The starting design was a nanobody modelled against a cadherin domain of human protocadherin gamma-B6. Residues are numbered sequentially along each chain, not by an antibody scheme.

Starting nanobody: QVQLQESGGGLVQPGGSLRLSCAASGLSSNIDFESWYRQAPGKERELVATTFLRTGTTQYADSVKGRFTISRDNAKNTVSLQMNSLKPEDTAVYYCNLIYYKDGRYHFYWGQGTQVTVSS

Target: SRDEYRISLSENLPPGSPVLQVTATDQDEGVNAEINYYFRSTAQSTKHMFSLDEKTGMIKNNQSFDFEDVERYTMEVEAKDGGGLSTQCKVIIEILDENDNSPEI

Predicted structure:
């Protein structure tokens, strides 16, 4: 139900960690087991860094992040149902330097 | 403000059991994921188990499947990791982690860690 998902992550996040779960916009109760999720026109570097579970919408990191290499990833996720309807959302993942992930004040 | 407090670590013999707990304070009900990670001396921190609160699904690292169980007590806002059939390879500092949604974005926090040592 969101057009945009945004999270800030530590560069120390281990590979295979859950990052976000996207859900199709405008879904109501009783909605389809047939929703599938896909990266839209995603660069190979992003596919290397993140996986998307087609059935659940779960995004995980495949590799450790390097703040000095890439500080921000932007991707689009498309959700399609079995009837050919689709919707899209934007996912923004910001990588923090190790010391920027401080406790709440 | 959010605080995570791990407990339950200690020294145990191979084949033994421990139960870790992580209490979150400063939050009411916005947690999406709670996880346990571990870091052995000289190694990278690795994911051990995750519970996904919106779906109720759990996931485990292959090395701990069948031996560890993650569970949550919603009334106490506490996540636990039951560790059975412990092996020396399970020796590590175990960290609690959560991801929660507030003010239009997701937030990611580590606990302080609790030591688990499995030794004869």
């Amino acid at each position: 139900s969101r057009d945009e998902y945004r999270i800030s992550l530590s560069e120390n996040l281990p590979p295979g960690s859950p990052v976000l779960q996207v859900t199709a916009t405008d879904q109501d109760e009783g909605v389809n087991a047939e929703i599938n999720y896909y990266f839209r026109s995603t660069a190979q570097s992003t596919k290397h860094m993140f996986s998307l579970d087609e059935k659940t919408g779960m995004i995980k990191n495949n590799q450790s992040f390097d703040f000095e290499d890439v500080e921000r990833y932007t991707m689009e996720v498309e959700a399609k149902d079995g009837g050919g309807l689709s919707t899209q959302c934007k996912v923004i993942i910001e990588i923090l330097d190790e010391n920027d992930n401080s406790p709440e004040i | 403000q959010v605080q995570l407090q791990e407990s339950g670590g200690g020294l145990v013999q191979p084949g033994g059991s421990l139960r870790l707990s992580c209490a979150a304070s400063g939050l009411s009900s916005n947690i999406d994921f709670e996880s346990w990670y571990r870091q052995a001396p000289g190694k990278e921190r690795e994911l051990v188990a995750t519970t996904f609160l919106r779906t109720g699904t759990t996931q485990y690292a292959d090395s701990v499947k069948g031996r560890f169980t993650i569970s949550r007590d919603n009334a106490k806002n506490t996540v636990s990791l039951q560790m059975n059939s412990l092996k020396p390879e399970d020796t590590a500092v175990y960290y609690c982690n959560l991801i929660y949604y507030k003010d239009g974005r997701y937030h990611f926090y580590w606990g302080q860690g609790t030591q688990v040592t499995v030794s004869s």

The nanobody's CDR3 lay along the target strand from Tyr5 to Leu9. CDR1 and CDR2 covered the target's Pro18, Leu20 and Met58, while framework residues rested on the loop around its Pro14. All structures and binding changes here were computed, and none was checked by experiment.

The first mutant changed CDR3 isoleucine 99, which packed against the target's Ile7 and Val19, to alanine. Predicted binding was essentially unchanged. Ala99 made no lasting contact, and nanobody Phe33 and Phe108 lost touch with target Leu20 and Leu13, respectively. This packing appeared dispensable, but the starting design remained the incumbent, the best so far and the basis for the next mutant.

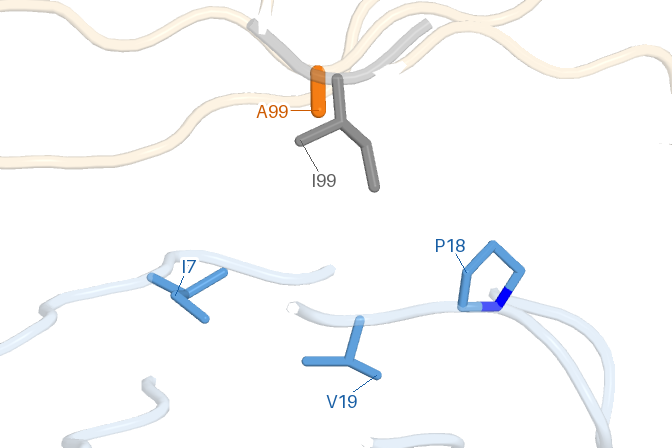
Isoleucine 99 to alanine beside target Ile7, Pro18 and Val19, with the old side chain gray, the new one orange and target residues blue. Dashes in these pictures mark polar contacts in a single prediction; the text follows the consensus of the predictions, so the two can differ.

CDR2 phenylalanine 52, resting on the target's Pro18 and Met58, was changed to glutamate. Predicted binding fell sharply, and no reliable pose emerged. A charged carboxylate was probably a poor substitute for a ring on this nonpolar patch.

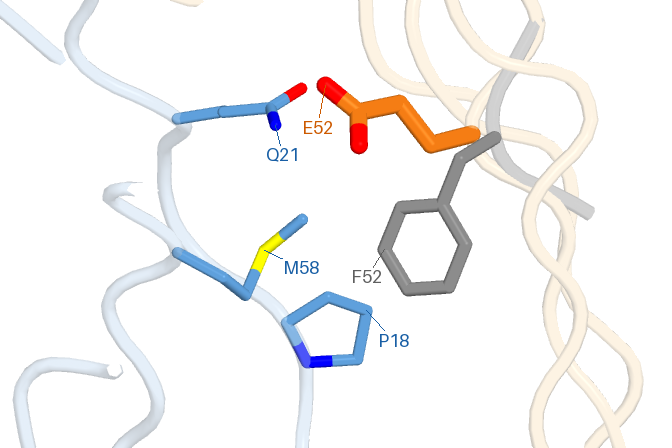
Phenylalanine 52 to glutamate, overlaid on the earlier pose, with target Pro18, Gln21 and Met58.

One mutant combined serine 35 to aspartate, tyrosine 106 to glutamate and phenylalanine 108 to glycine. Ser35 grazed the target's Pro18, and Phe108 touched its Leu9 and Leu13. Tyr106 packed against target Tyr5, Arg6, Ile7 and Leu20, hydrogen-bonded to Arg2 and paired backbones with Arg6. The set was expected to hurt greatly, and the complex could not be modelled confidently. Losing aromatic packing while adding charge was a plausible cause, though no mutation could be singled out.

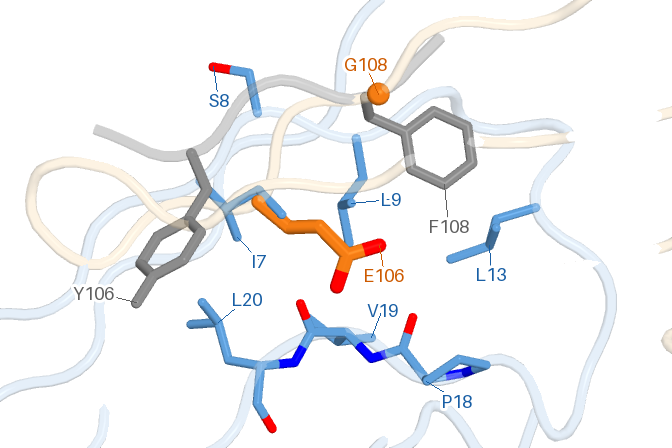
Tyrosine 106 to glutamate and phenylalanine 108 to glycine, overlaid on the earlier pose, with target Ile7, Leu9, Leu13 and Leu20.

Tyrosine 100 in CDR3, which had no persistent target contact, became isoleucine. Predicted binding was reduced, and the pose was uncertain. Contacts did not explain this; the ring may have supported the loop's shape.

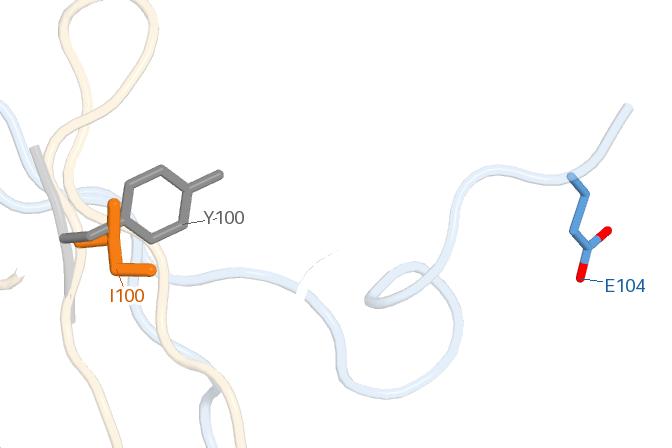
Tyrosine 100 to isoleucine near target Glu104.

Its neighbor, tyrosine 101, packed against and hydrogen-bonded to the target's Arg2, and was changed to alanine. This was expected to hurt. No dependable pose was found, perhaps because a methyl group offered the arginine no polar partner.

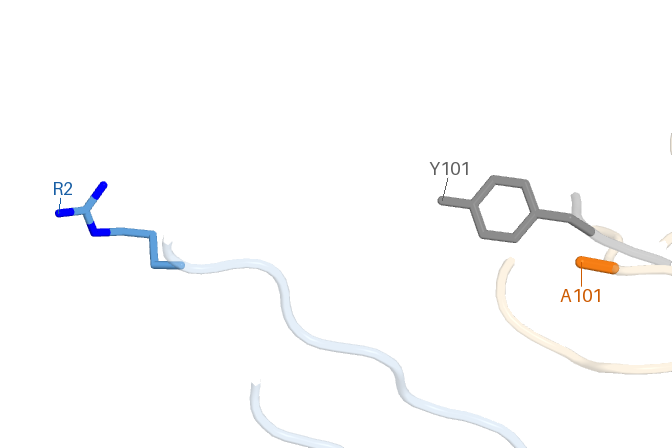
Tyrosine 101 to alanine near target Arg2.

Next came phenylalanine 52 to isoleucine, arginine 105 to lysine and tyrosine 106 to lysine. Phe52 covered the target's Pro18 and Met58, Arg105 sat near the like-charged Arg6, and Tyr106 lay along that same strand. Predicted binding was greatly reduced, with no trustworthy pose. Removing both rings may have stripped away too much packing, but their effects were not separated.

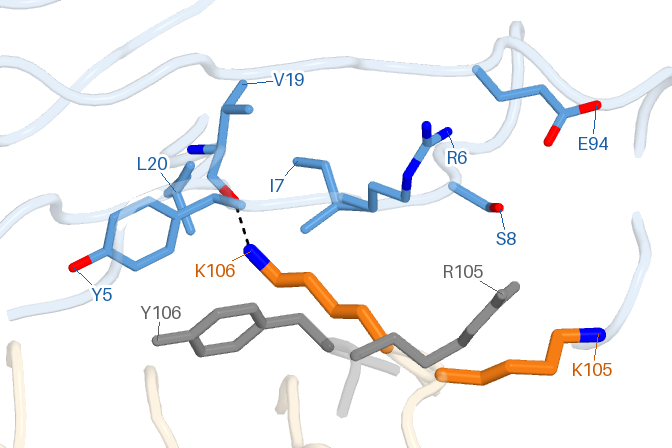
Tyrosine 106 and arginine 105 each to lysine, with target Tyr5, Arg6, Ile7, Ser8, Leu20 and Glu94.

CDR3 phenylalanine 108, against the target's Leu9 and Leu13, was changed to glutamine. Predicted binding improved, making this the incumbent. Gln108 kept the Leu9 contact, while the nanobody's framework Trp110 now reached Leu13. The slimmer side chain may have let the tryptophan settle closer.

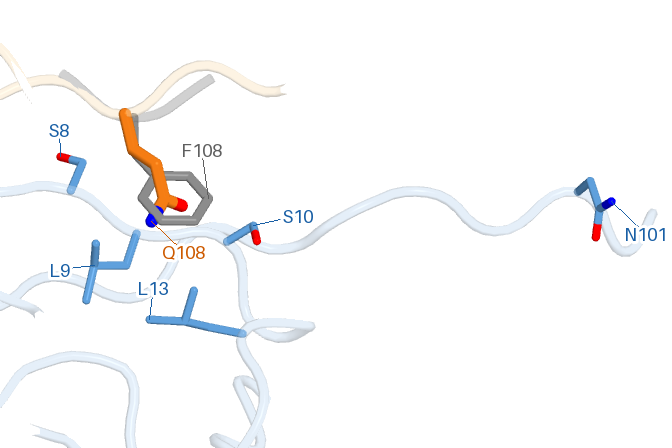
Phenylalanine 108 to glutamine, with target Ser8, Leu9, Ser10 and Leu13.

Phenylalanine 33 to isoleucine, tyrosine 100 to phenylalanine and glutamine 108 to histidine were made together. Phe33 in CDR1 had touched the target's Leu20 and Met58, Tyr100 nothing steadily, and Gln108 its Leu9. Predicted binding stayed about level, so the incumbent stood. Ile33 met target Pro18 and Met58, His108 met Ile7, Leu9 and Leu13, and Phe100 stayed clear. Nanobody Arg54 gained target Thr23, while Ile99 lost Ile7. Gains and losses may have cancelled.

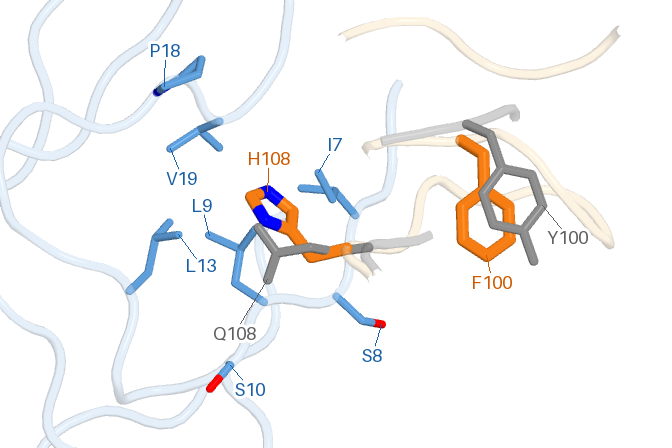
Glutamine 108 to histidine and tyrosine 100 to phenylalanine, with target Ile7, Leu9, Leu13 and Val19.

Phenylalanine 33 to isoleucine was then made alone, again replacing the ring on target Leu20 and Met58. It was expected to help and was carried forward. Ile33 kept those contacts and added Pro18, suggesting that a branched aliphatic side chain fitted this patch better. The accompanying mutations in the previous mutant had apparently masked the benefit.

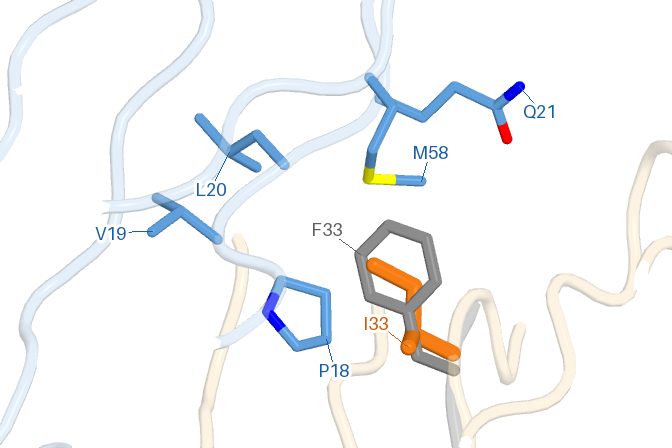
Phenylalanine 33 to isoleucine, with target Pro18, Leu20 and Met58.

Another mutant carried serine 35 to asparagine, threonine 50 to serine and tyrosine 101 to glutamine. Ser35 brushed the target's Pro18, Thr50 packed against it, and Tyr101 hydrogen-bonded to Arg2. Predicted binding declined. Asn35 packed on the proline, but Ser50 only skimmed it, Gln101 let go of Arg2, and nanobody Tyr37 lost target Leu13. Any of these losses could have contributed.

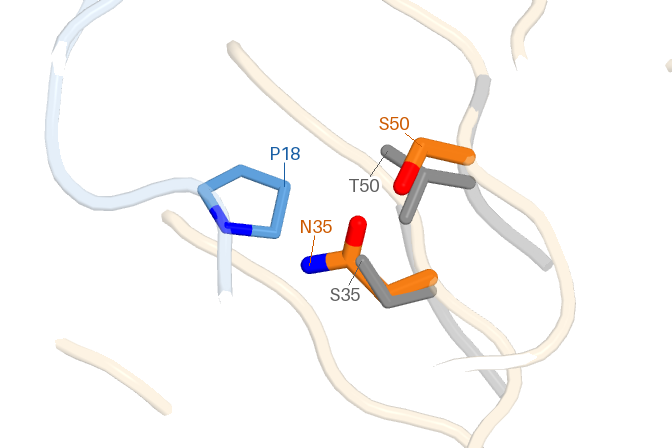
Threonine 50 to serine and serine 35 to asparagine around target Pro18.

Arginine 105 was changed to phenylalanine. In the incumbent, this CDR3 arginine lay against the target's like-charged Arg6, hydrogen-bonded to Ser8 and formed a salt bridge with Glu94. The mutation was expected to hurt. Phe105 retained only the Arg6 packing, so the lost polar interactions probably outweighed any relief from repulsion.

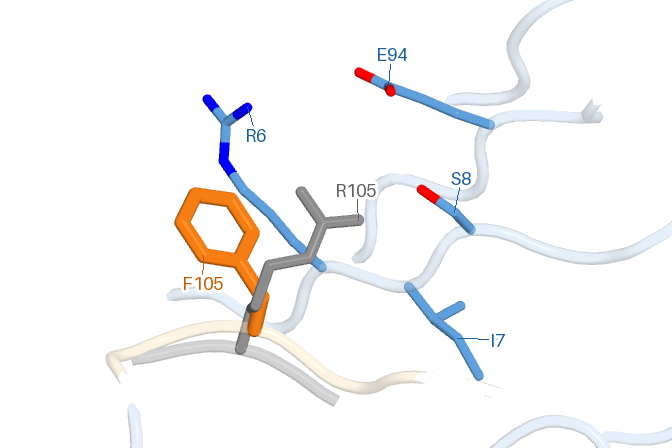
Arginine 105 to phenylalanine, with target Arg6, Ser8 and Glu94.

Phenylalanine 52, still on target Pro18 and Met58, became arginine. Predicted binding was reduced. Arg52 instead packed against and hydrogen-bonded to target Gln21, and nanobody Arg54 lost a hydrogen bond to Thr23. The new polar contact apparently did not repay leaving the nonpolar patch.

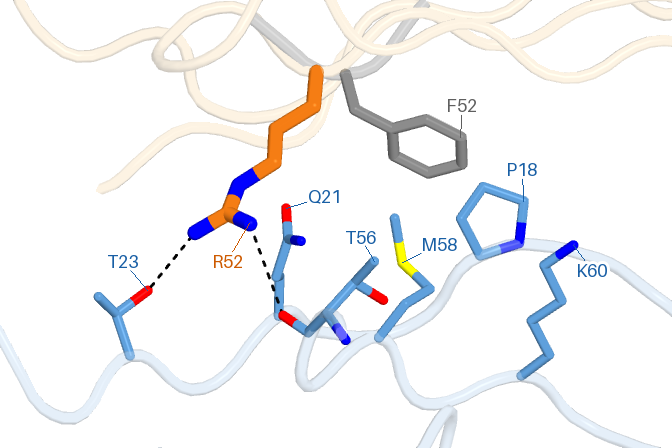
Phenylalanine 52 to arginine, with target Pro18, Gln21, Thr23 and Met58.

Tyrosine 106, then packing against target Tyr5, Ile7 and Leu20 and pairing backbones with Arg6, was changed to phenylalanine. Predicted binding hardly moved, and tyrosine was retained. Phe106 preserved all these contacts, and nanobody Arg54 gained packing on target Thr23. The ring and backbone seemed to matter more than the hydroxyl.

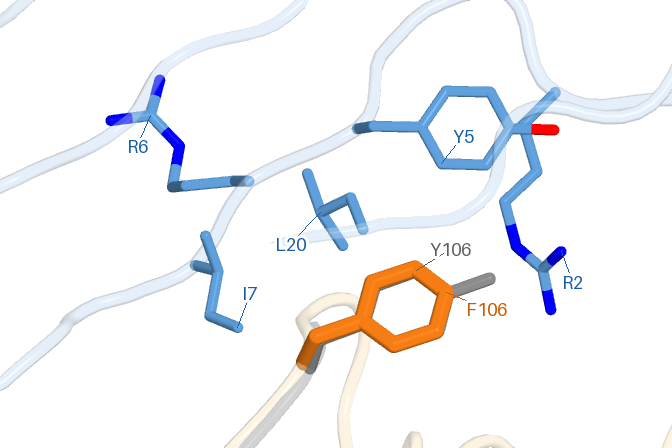
Tyrosine 106 to phenylalanine, with target Tyr5, Arg6, Ile7 and Leu20.

Within CDR3, tyrosine 101 to glutamate was combined with histidine 107 to tyrosine and glutamine 108 to histidine. Tyr101 had engaged the target's Arg2, His107 had no stable contact, and Gln108 touched Leu9. Together they lowered predicted binding. Glu101 formed a salt bridge with Arg2, Tyr107 grazed Ile7, and His108 packed on Leu9 and Leu13 and hydrogen-bonded to the Pro18 backbone. However, nanobody Tyr37 lost target Leu13 and Ile99 lost Ile7, so the new contacts may have displaced existing packing.

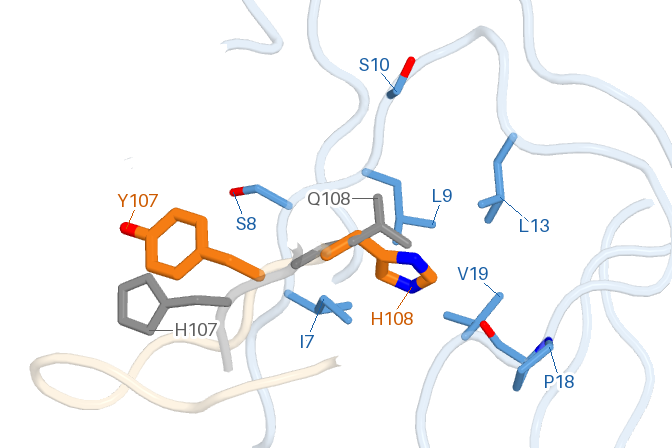
Glutamine 108 to histidine and histidine 107 to tyrosine, with target Ile7, Leu9, Leu13 and Pro18.

Phenylalanine 52 to lysine again replaced the ring covering target Pro18 and Met58. A large drop in binding was predicted, and no convincing pose formed. As with glutamate and arginine, charge seemed ill suited to this spot.

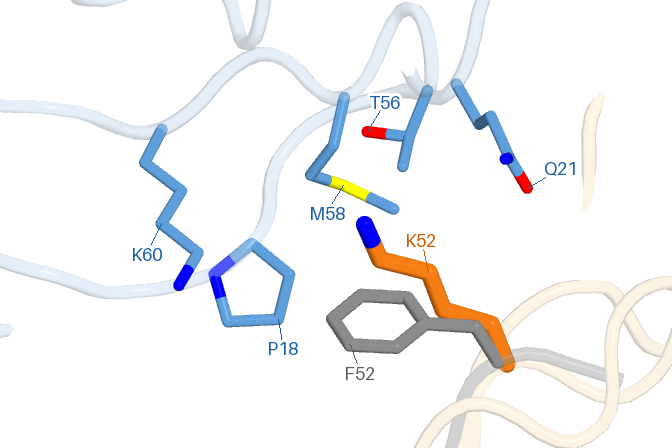
Phenylalanine 52 to lysine, overlaid on the earlier pose, with target Pro18, Met58 and Lys60.

CDR3 tyrosine 109, without a steady target contact, was changed to arginine. Predicted binding improved, and the mutant became the incumbent. Arg109 only brushed the target's Pro103, too little to explain the gain, though attraction to nearby Glu104 may have contributed.

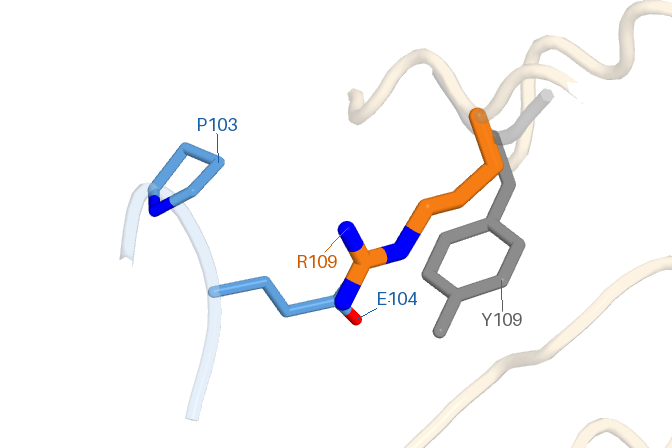
Tyrosine 109 to arginine near target Pro103 and Glu104.

Aspartate 32 to histidine, tyrosine 101 to glutamate and aspartate 103 to arginine were then combined. Neither aspartate had a lasting target contact, while Tyr101 packed against target Arg2. The set was expected to help and was kept. His32 in CDR1 packed on target Leu20 and Gln21 and hydrogen-bonded to the Gln21 backbone. Glu101 formed a salt bridge with Arg2, and Arg103 grazed Glu104 and Ile105. Nanobody Lys102 gained a salt bridge to target Glu104, although Arg105 lost its bond to Ser8 and sat near the like-charged Arg6. Better charge matching and added packing were likely reasons, but Glu101 had also appeared in a losing mutant, and no mutation could be credited alone.

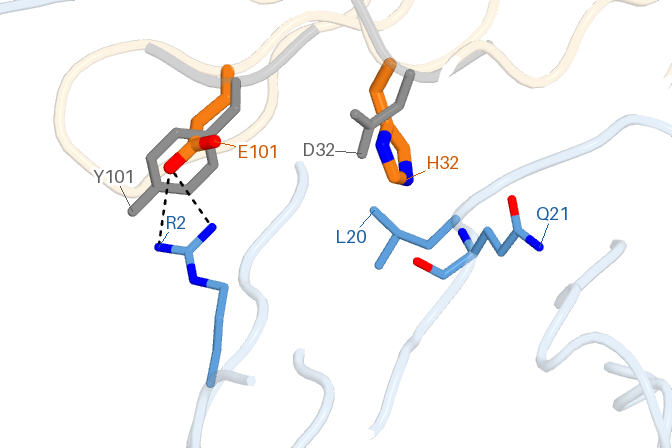
Aspartate 32 to histidine and tyrosine 101 to glutamate, with target Arg2, Leu20 and Gln21.

That mutant was the best overall, with a confidently modelled interface and predicted binding far better than the start. It carried His32, Ile33, Glu101, Arg103, Gln108 and Arg109.

Final nanobody: QVQLQESGGGLVQPGGSLRLSCAASGLSSNIHIESWYRQAPGKERELVATTFLRTGTTQYADSVKGRFTISRDNAKNTVSLQMNSLKPEDTAVYYCNLIYEKRGRYHQRWGQGTQVTVSS

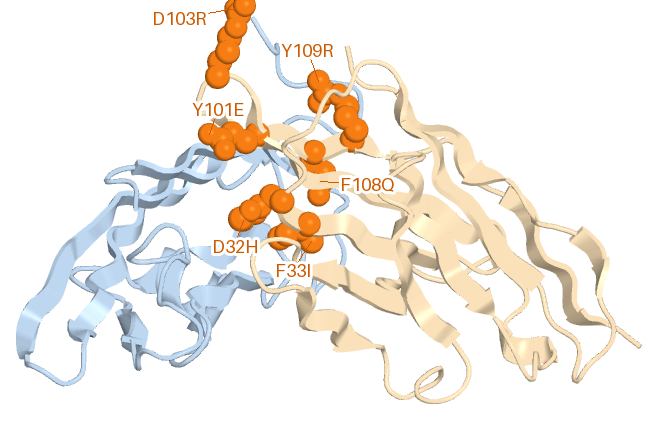
The final complex, with the target pale blue, the nanobody pale orange and side chains differing from the start as orange spheres.

The predictions favored nonpolar cover for the target's Pro18, Leu20 and Met58, supplied by nanobody Ile33 and Phe52. Along the target strand around Arg6, they favored backbone pairing and an aromatic ring at nanobody position 106, with Arg105 beside it. Glutamine suited position 108, with nanobody Trp110 on target Leu13 and Pro14. At the edges, the best model placed nanobody Glu101 against target Arg2, and Tyr100, Lys102 and Arg109 against target Glu104, though these pairings were not shown to help individually. The predictions argued against charge at nanobody position 52, isoleucine at 100, alanine at 101, phenylalanine at 105, and combinations that removed the ring at 106.